Client: The target is an ATP-grasp domain-containing protein from Flavobacteriales.

Target sequence: MKNIIALSPMYTEDSNNLKKASLNSPYELSRFNAKWNVPEEFRADLIAVYGEDIYAEIVAEQCNLILTKPDNNWLSKISEEFTKRKISYGQLKDFLHEENIFIKCSDFKNFKAGVFNKVTNIKGFDTLDLENTVFTSEVVEWELEVRCFVLNNEIKTYSSYWRNNAFDTNPLSETEEKDLFEFFNNFMKNYSETLPKAIVLDFGIIKEKGWALIEANPAWCSGLYDCDAEKALEVVVQSCIKN

Starting nanobody sequence: QVQLVESGGGLVQPGGSLRLSCAASGFGVSLDNFYMMGWFRQAPGQGLEAVAAISRDGGSTYYADSVKGRFTISRDNSKNTLYLQMNSLRAEDTAVYYCAAAGEDEDNPDESISYWGQGTLVTVSS

A model of the two together, with the target as the first chain:
Amino acid sequence: MKNIIALSPMYTEDSNNLKKASLNSPYELSRFNAKWNVPEEFRADLIAVYGEDIYAEIVAEQCNLILTKPDNNWLSKISEEFTKRKISYGQLKDFLHEENIFIKCSDFKNFKAGVFNKVTNIKGFDTLDLENTVFTSEVVEWELEVRCFVLNNEIKTYSSYWRNNAFDTNPLSETEEKDLFEFFNNFMKNYSETLPKAIVLDFGIIKEKGWALIEANPAWCSGLYDCDAEKALEVVVQSCIKN
Amino acid sequence: QVQLVESGGGLVQPGGSLRLSCAASGFGVSLDNFYMMGWFRQAPGQGLEAVAAISRDGGSTYYADSVKGRFTISRDNSKNTLYLQMNSLRAEDTAVYYCAAAGEDEDNPDESISYWGQGTLVTVSS
Repeated sequence: MKNIIALSPMYTEDSNNLKKASLNSPYELSRFNAKWNVPEEFRADLIAVYGEDIYAEIVAEQCNLILTKPDNNWLSKISEEFTKRKISYGQLKDFLHEENIFIKCSDFKNFKAGVFNKVTNIKGFDTLDLENTVFTSEVVEWELEVRCFVLNNEIKTYSSYWRNNAFDTNPLSETEEKDLFEFFNNFMKNYSETLPKAIVLDFGIIKEKGWALIEANPAWCSGLYDCDAEKALEVVVQSCIKN
Repeated sequence: QVQLVESGGGLVQPGGSLRLSCAASGFGVSLDNFYMMGWFRQAPGQGLEAVAAISRDGGSTYYADSVKGRFTISRDNSKNTLYLQMNSLRAEDTAVYYCAAAGEDEDNPDESISYWGQGTLVTVSS
């Protein structure tokens, strides 16, 4: 039995690294000649997808895949003990009076997440549906950010991606790695049942507050940074459920 | 930066036709910036369904089996507008229709970014 993983026709470095990693795996990764239609003869054997949400939904529709992901409001349910910042969830109209605040869409991306001095400074604000749901957060300073590909409550591979106000994939120190895994294990002890078995979790260090959870993302659409592509591939595969 | 706004929905009898439009706007926006655009729909109490998609050059299309032969996706780059021509409409086509587009992230060109409209309601009822 040959299991197939669809890759988005968008040739990203991450998707190319996963395809290279698959050469020694039981999986066949295919872009289907840069087409979105999956030929009927392959649909039964297609078990996962990697790519942007629009592509993944087209493949999932054709192949009866369940794309596992956190609940839309998952982040707002996490204790401040782990987030080290106040996170709110609600409709955009509920936050119009806020200043100097981080805002991101909780579902469909209608604007780019970021820090805004005023909510009305969101680009294209006058065309936004004020009833769309968002997360908001107090503004914090991240000294370090690390992406973890997680399967069955274990970090399979991880990579830093942010350090000292810049993109950075340099390795963690031994102390940083130990503290990350300790924080991760404590977090999962409390929240593992709220997440799919295959997930991407981002953790970081907030200046003067320590380690904190940043967010969860579906593995099937998550960038790799400097993660081990062979290990990340298995997490991606397990993030999709053949129905 | 990019906004997608759907229009053209409404009430229509079974067997009728509608044309949906999705206007893209924003500073410097062009449909050529999106390698993929498409239409998705969500009926009450249902999950999101991919309906149709079209590539940047129009050479690749996708249609859900439920709409093949009845719906046609097209784009007009001079108007920055994506269209969905819906013919032979059925009651089961009743849904909110969303326009979506995928392009490269302006700040991280190795990453994709997706934009979604707020939706337009199509009701097919006798």

Consultant: Every structure and binding outcome discussed here comes from computation, not from measurement.

Client: With residues numbered sequentially along each chain, the first step is I113F in the binder's CDR3. What happens?

Consultant: It is expected to reduce affinity, so the starting sequence remains the working design. I113 has no lasting contact with the target, whereas phenylalanine reaches target K109. Meanwhile, binder Y62 loses contact with target W36, which may outweigh that gain.

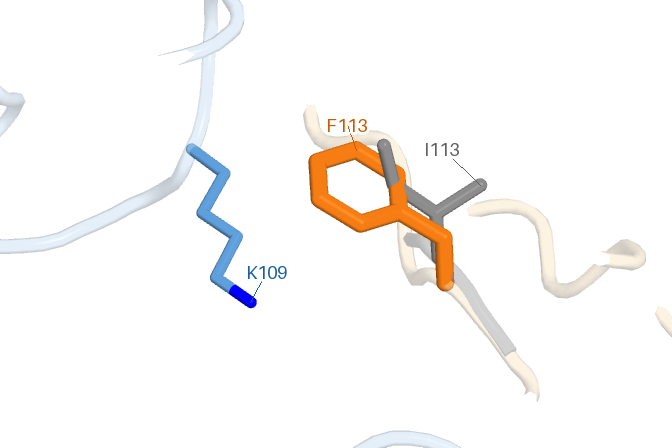
I113F beside target K109, with the old side chain gray, the new one orange and target residues blue. Throughout, dashed lines are the polar contacts of just the one model drawn; the text goes by what most predictions agree on, which may be fewer bonds.

Client: What about S55F in CDR2?

Consultant: Predicted affinity is about the same, and serine stays. Serine lies against target W36, while the larger ring also reaches target I58. Binder Y35 and A50 pick up target W36 and E61 respectively, but binder A53 and Y62 both lose W36, so the changes plausibly cancel.

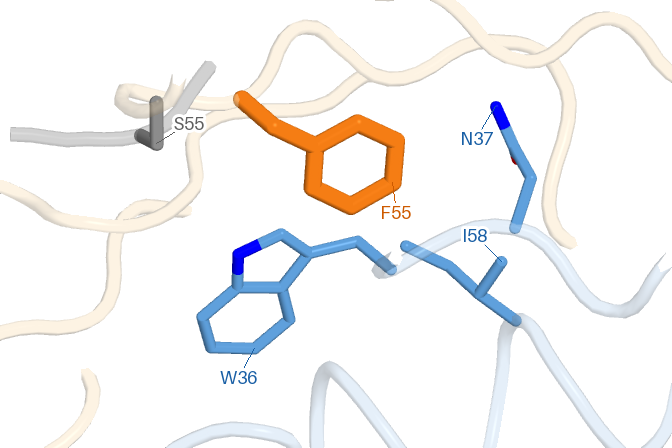
S55F with target W36, N37 and I58.

Client: How does A101L in CDR3 fare?

Consultant: Affinity is expected to hold steady, and the replacement is not kept. Leucine, like alanine, only grazes target I54, so its extra bulk seems to find little to bury. Binder E49 gains contact with target E61, to no apparent benefit.

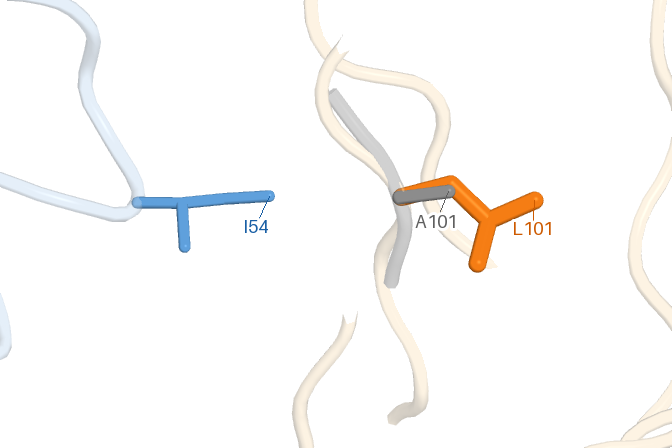
A101L near target I54.

Client: And S114A, further along that loop?

Consultant: This is expected to reduce affinity, so serine remains. Both side chains touch target I54, but alanine lacks the hydroxyl that hydrogen-bonds to target D53. Losing that bond is the likely cost in this design.

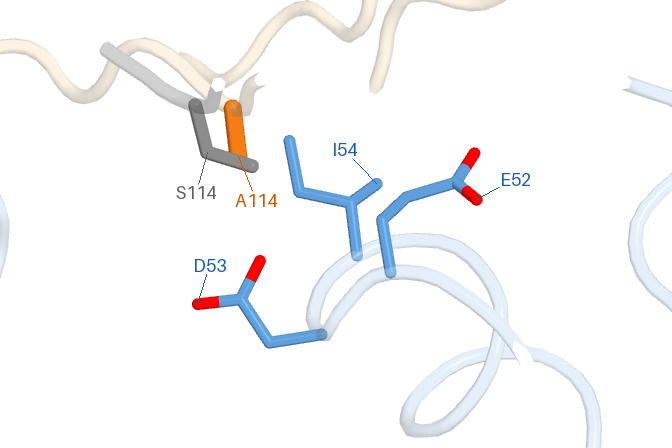
S114A with target E52, D53 and I54.

Client: What does E104W in CDR3 do?

Consultant: It leaves predicted affinity essentially unchanged and is set aside. Glutamate and tryptophan both rest against target M10, and the large ring finds no additional partner. That suggests this contact is fairly indifferent to side-chain chemistry.

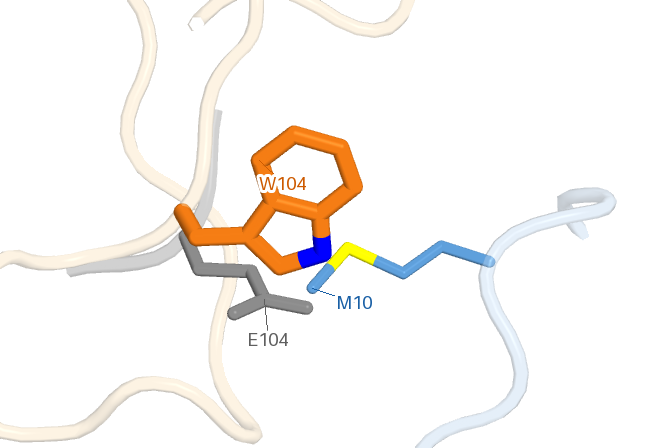
E104W beside target M10.

Client: Next is Y62W in CDR2.

Consultant: Y62W is expected to enhance affinity and enters the working design. Tyrosine contacts target W36, I58 and Q62, while tryptophan trades W36 for E61, so its partners are all helical residues. Binder A50 and A64 also meet target E61. The broader ring probably covers the helix better, enough to offset lost backbone hydrogen bonds from binder T61 to target N37 and binder W116 to target N110.

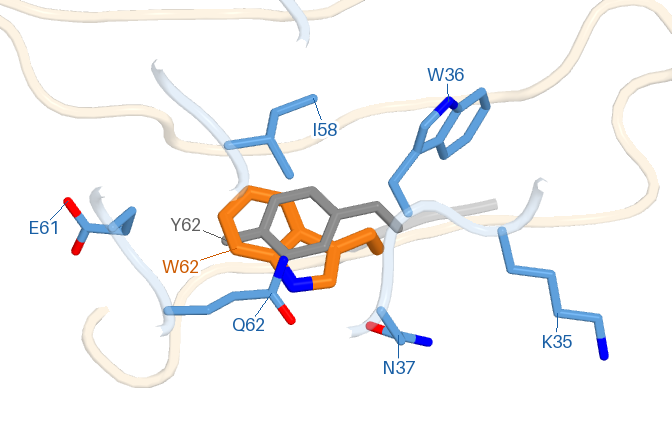
Y62W with target K35, W36, N37, I58, E61 and Q62.

Client: On that design, what follows from A102E in CDR3?

Consultant: The replacement is expected to reduce affinity, and alanine stays. Alanine simply touches target E52. Glutamate adds contact with target I54 and hydrogen bonds to the backbone of target I54 and Y55, but puts its negative charge near E52. Binder S114 and W116 also lose hydrogen bonds to target D53. Together, these costs may exceed the gains here.

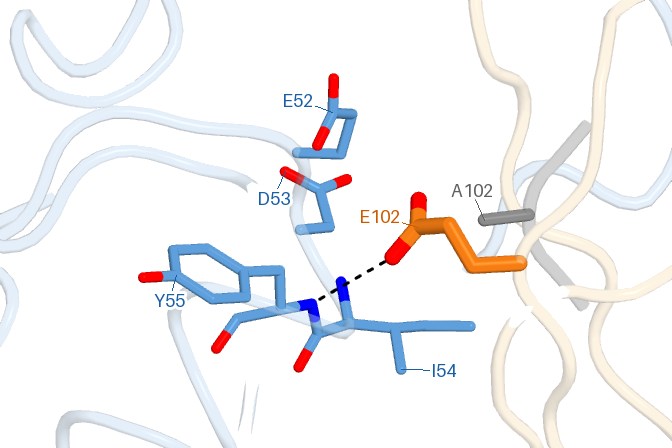
A102E with target E52, D53, I54 and Y55.

Client: What about S55F again, now alongside Y62W?

Consultant: This time it is expected to enhance affinity, making the working design S55F/Y62W. Where serine meets only target W36, phenylalanine spans W36, N37 and I58, giving the ring both aromatic and aliphatic partners. Binder S60 and the backbone of binder T61 gain hydrogen bonds to target N37, although some packing is lost elsewhere. Only Y62W distinguishes this from the earlier attempt, so perhaps tryptophan's position on the helix leaves phenylalanine a better fit beside target W36.

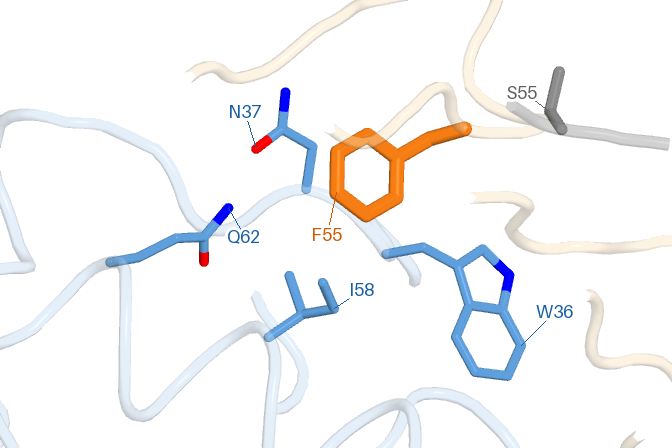
S55F with target W36, N37, I58 and Q62.

Client: How does G103N in CDR3 compare?

Consultant: No real change in affinity is predicted, so glycine is retained. It only brushes target M10, and asparagine finds no consistent partner for its amide.

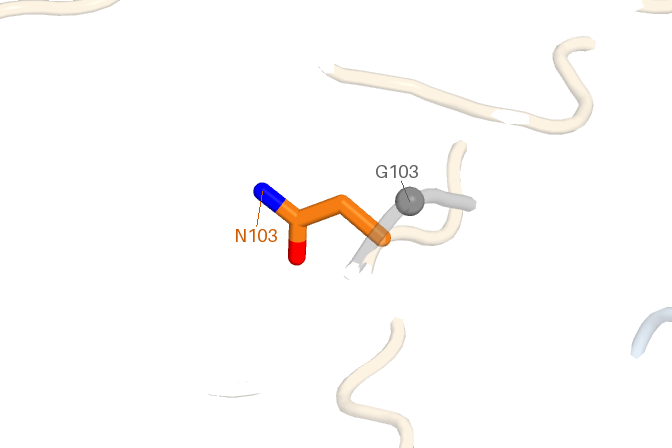
G103N, with no target residue close enough to draw.

Client: And M36W in the binder's CDR1?

Consultant: That is expected to reduce affinity sharply, and it is rejected. The methionine nestles against target I54, Y55 and I58. With tryptophan, the complex cannot be modelled reliably, so there are no new contacts to interpret. A rigid double ring probably cannot fit where the flexible chain does.

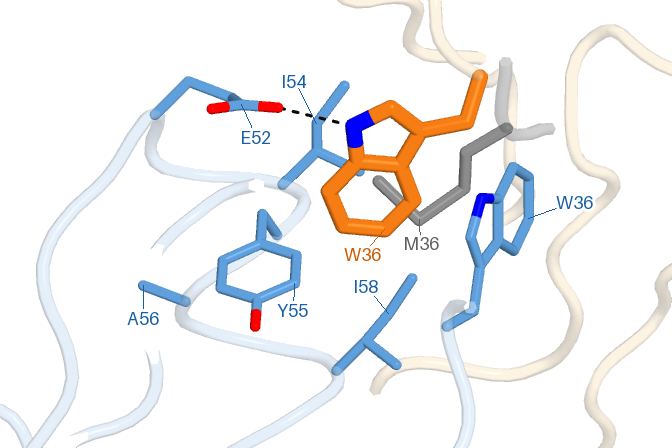
Binder M36W with target W36, E52, I54, Y55, A56 and I58.

Client: What comes of P109M in the binder's CDR3?

Consultant: Predicted affinity stays roughly level, and proline remains. Neither residue keeps in touch with the target. Elsewhere, binder M36 and F40 gain packing while binder T61 loses its bond to target N37, with no evident net effect.

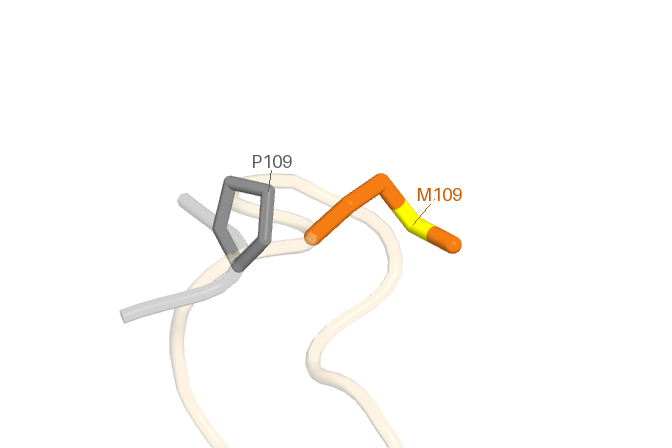
P109M, with no target residue near enough to show.

Client: Suppose A102E is repeated on S55F/Y62W.

Consultant: Here it is expected to enhance affinity, and it joins the working design. Alanine in this setting touches target I54. Glutamate contacts target E52 and I54 and hydrogen-bonds to the backbone of D53 as well as I54 and Y55. Backbone amides at the start of a helix often welcome a carboxylate, and this fuller bonding may outweigh the nearby charge of E52 and the loss of binder Y35's bond to it. The two attempts differ only by S55F, so the benefit appears to depend on that replacement.

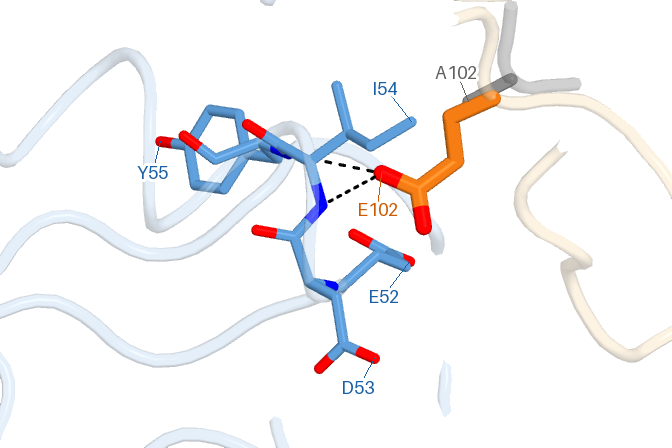
A102E among target E52, D53, I54 and Y55.

Client: What about S114W in CDR3?

Consultant: It is expected to reduce affinity greatly, so serine stays. By now serine rests against target I54 without its bond to D53, and tryptophan yields no dependable model of the complex. Crowding is the likely cause. Given the alanine result too, this position seems to prefer a small polar side chain.

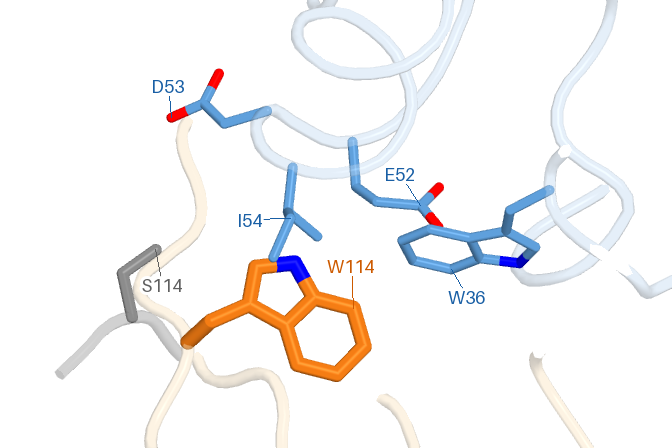
S114W with target W36, E52, D53 and I54.

Client: How does A100F in CDR3 turn out?

Consultant: This step is expected to reduce affinity substantially and is discarded. Both residues touch target I54, but with phenylalanine the binder shifts on the target. CDR2 gains some contacts, while binder M36 loses target I54 and Y55, and binder Y35 loses target W36. The ring seems to pry CDR1 away.

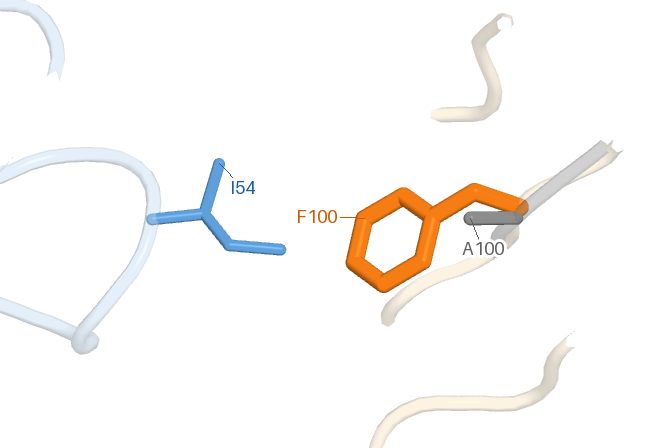
A100F beside target I54, with the old binder laid onto the new pose.

Client: And F55T in CDR2?

Consultant: Threonine is expected to reduce affinity by a wide margin, so phenylalanine is kept. The smaller residue still touches target W36 but no longer reaches N37 or I58. Binder D57 also loses its contacts with target K35 and W36, including a hydrogen bond to the W36 backbone. The ring probably both fills this space and steadies the neighbouring loop.

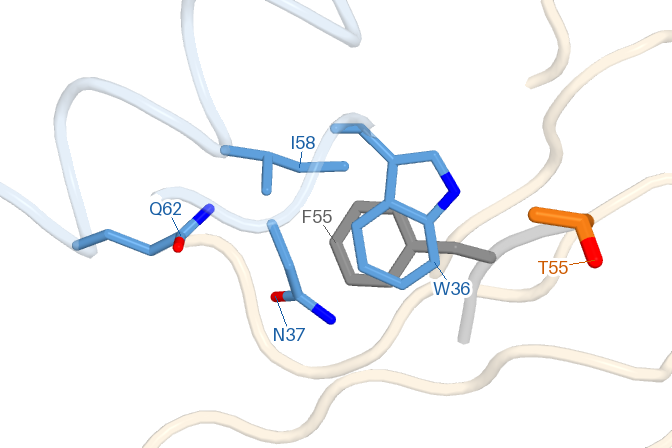
F55T with target W36, N37, I58 and Q62.

Client: Which design comes out best overall?

Consultant: S55F/Y62W/A102E, which is expected to enhance affinity greatly over the start and has a confidently predicted interface.

Final sequence: QVQLVESGGGLVQPGGSLRLSCAASGFGVSLDNFYMMGWFRQAPGQGLEAVAAIFRDGGSTWYADSVKGRFTISRDNSKNTLYLQMNSLRAEDTAVYYCAAEGEDEDNPDESISYWGQGTLVTVSS

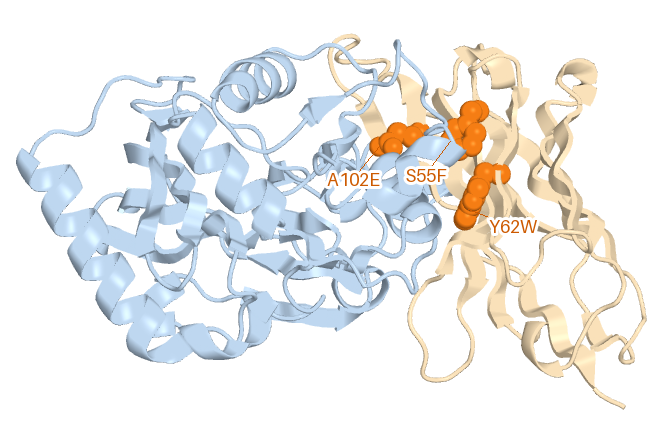
The final complex, with the target pale blue, the binder pale orange and the S55F/Y62W/A102E side chains as orange spheres.

Client: So what does this target want from a binder?

Consultant: The predictions favor close hydrophobic cover of target W36, I54 and I58. On the binder, that means phenylalanine at 55, tryptophan at 62 and flexible methionine at 36, with small residues beside target I54: alanine at 100 and serine at 114. They also favor glutamate at 102, bonding to the backbone of target D53 through Y55. Context matters, since S55F helps only once Y62W is present, and A102E only once S55F is added.

Binder L48, Y98 and W116 cover target F108, and binder D105 and D107 form salt bridges with target K112 and K123, though no step tests these positions. The replacements tried at binder 101, 103, 104 and 109 make little predicted difference. The predictions argue against bulky rings at binder 36, 100 and 114, and against threonine at 55, phenylalanine at 113 and alanine at 114.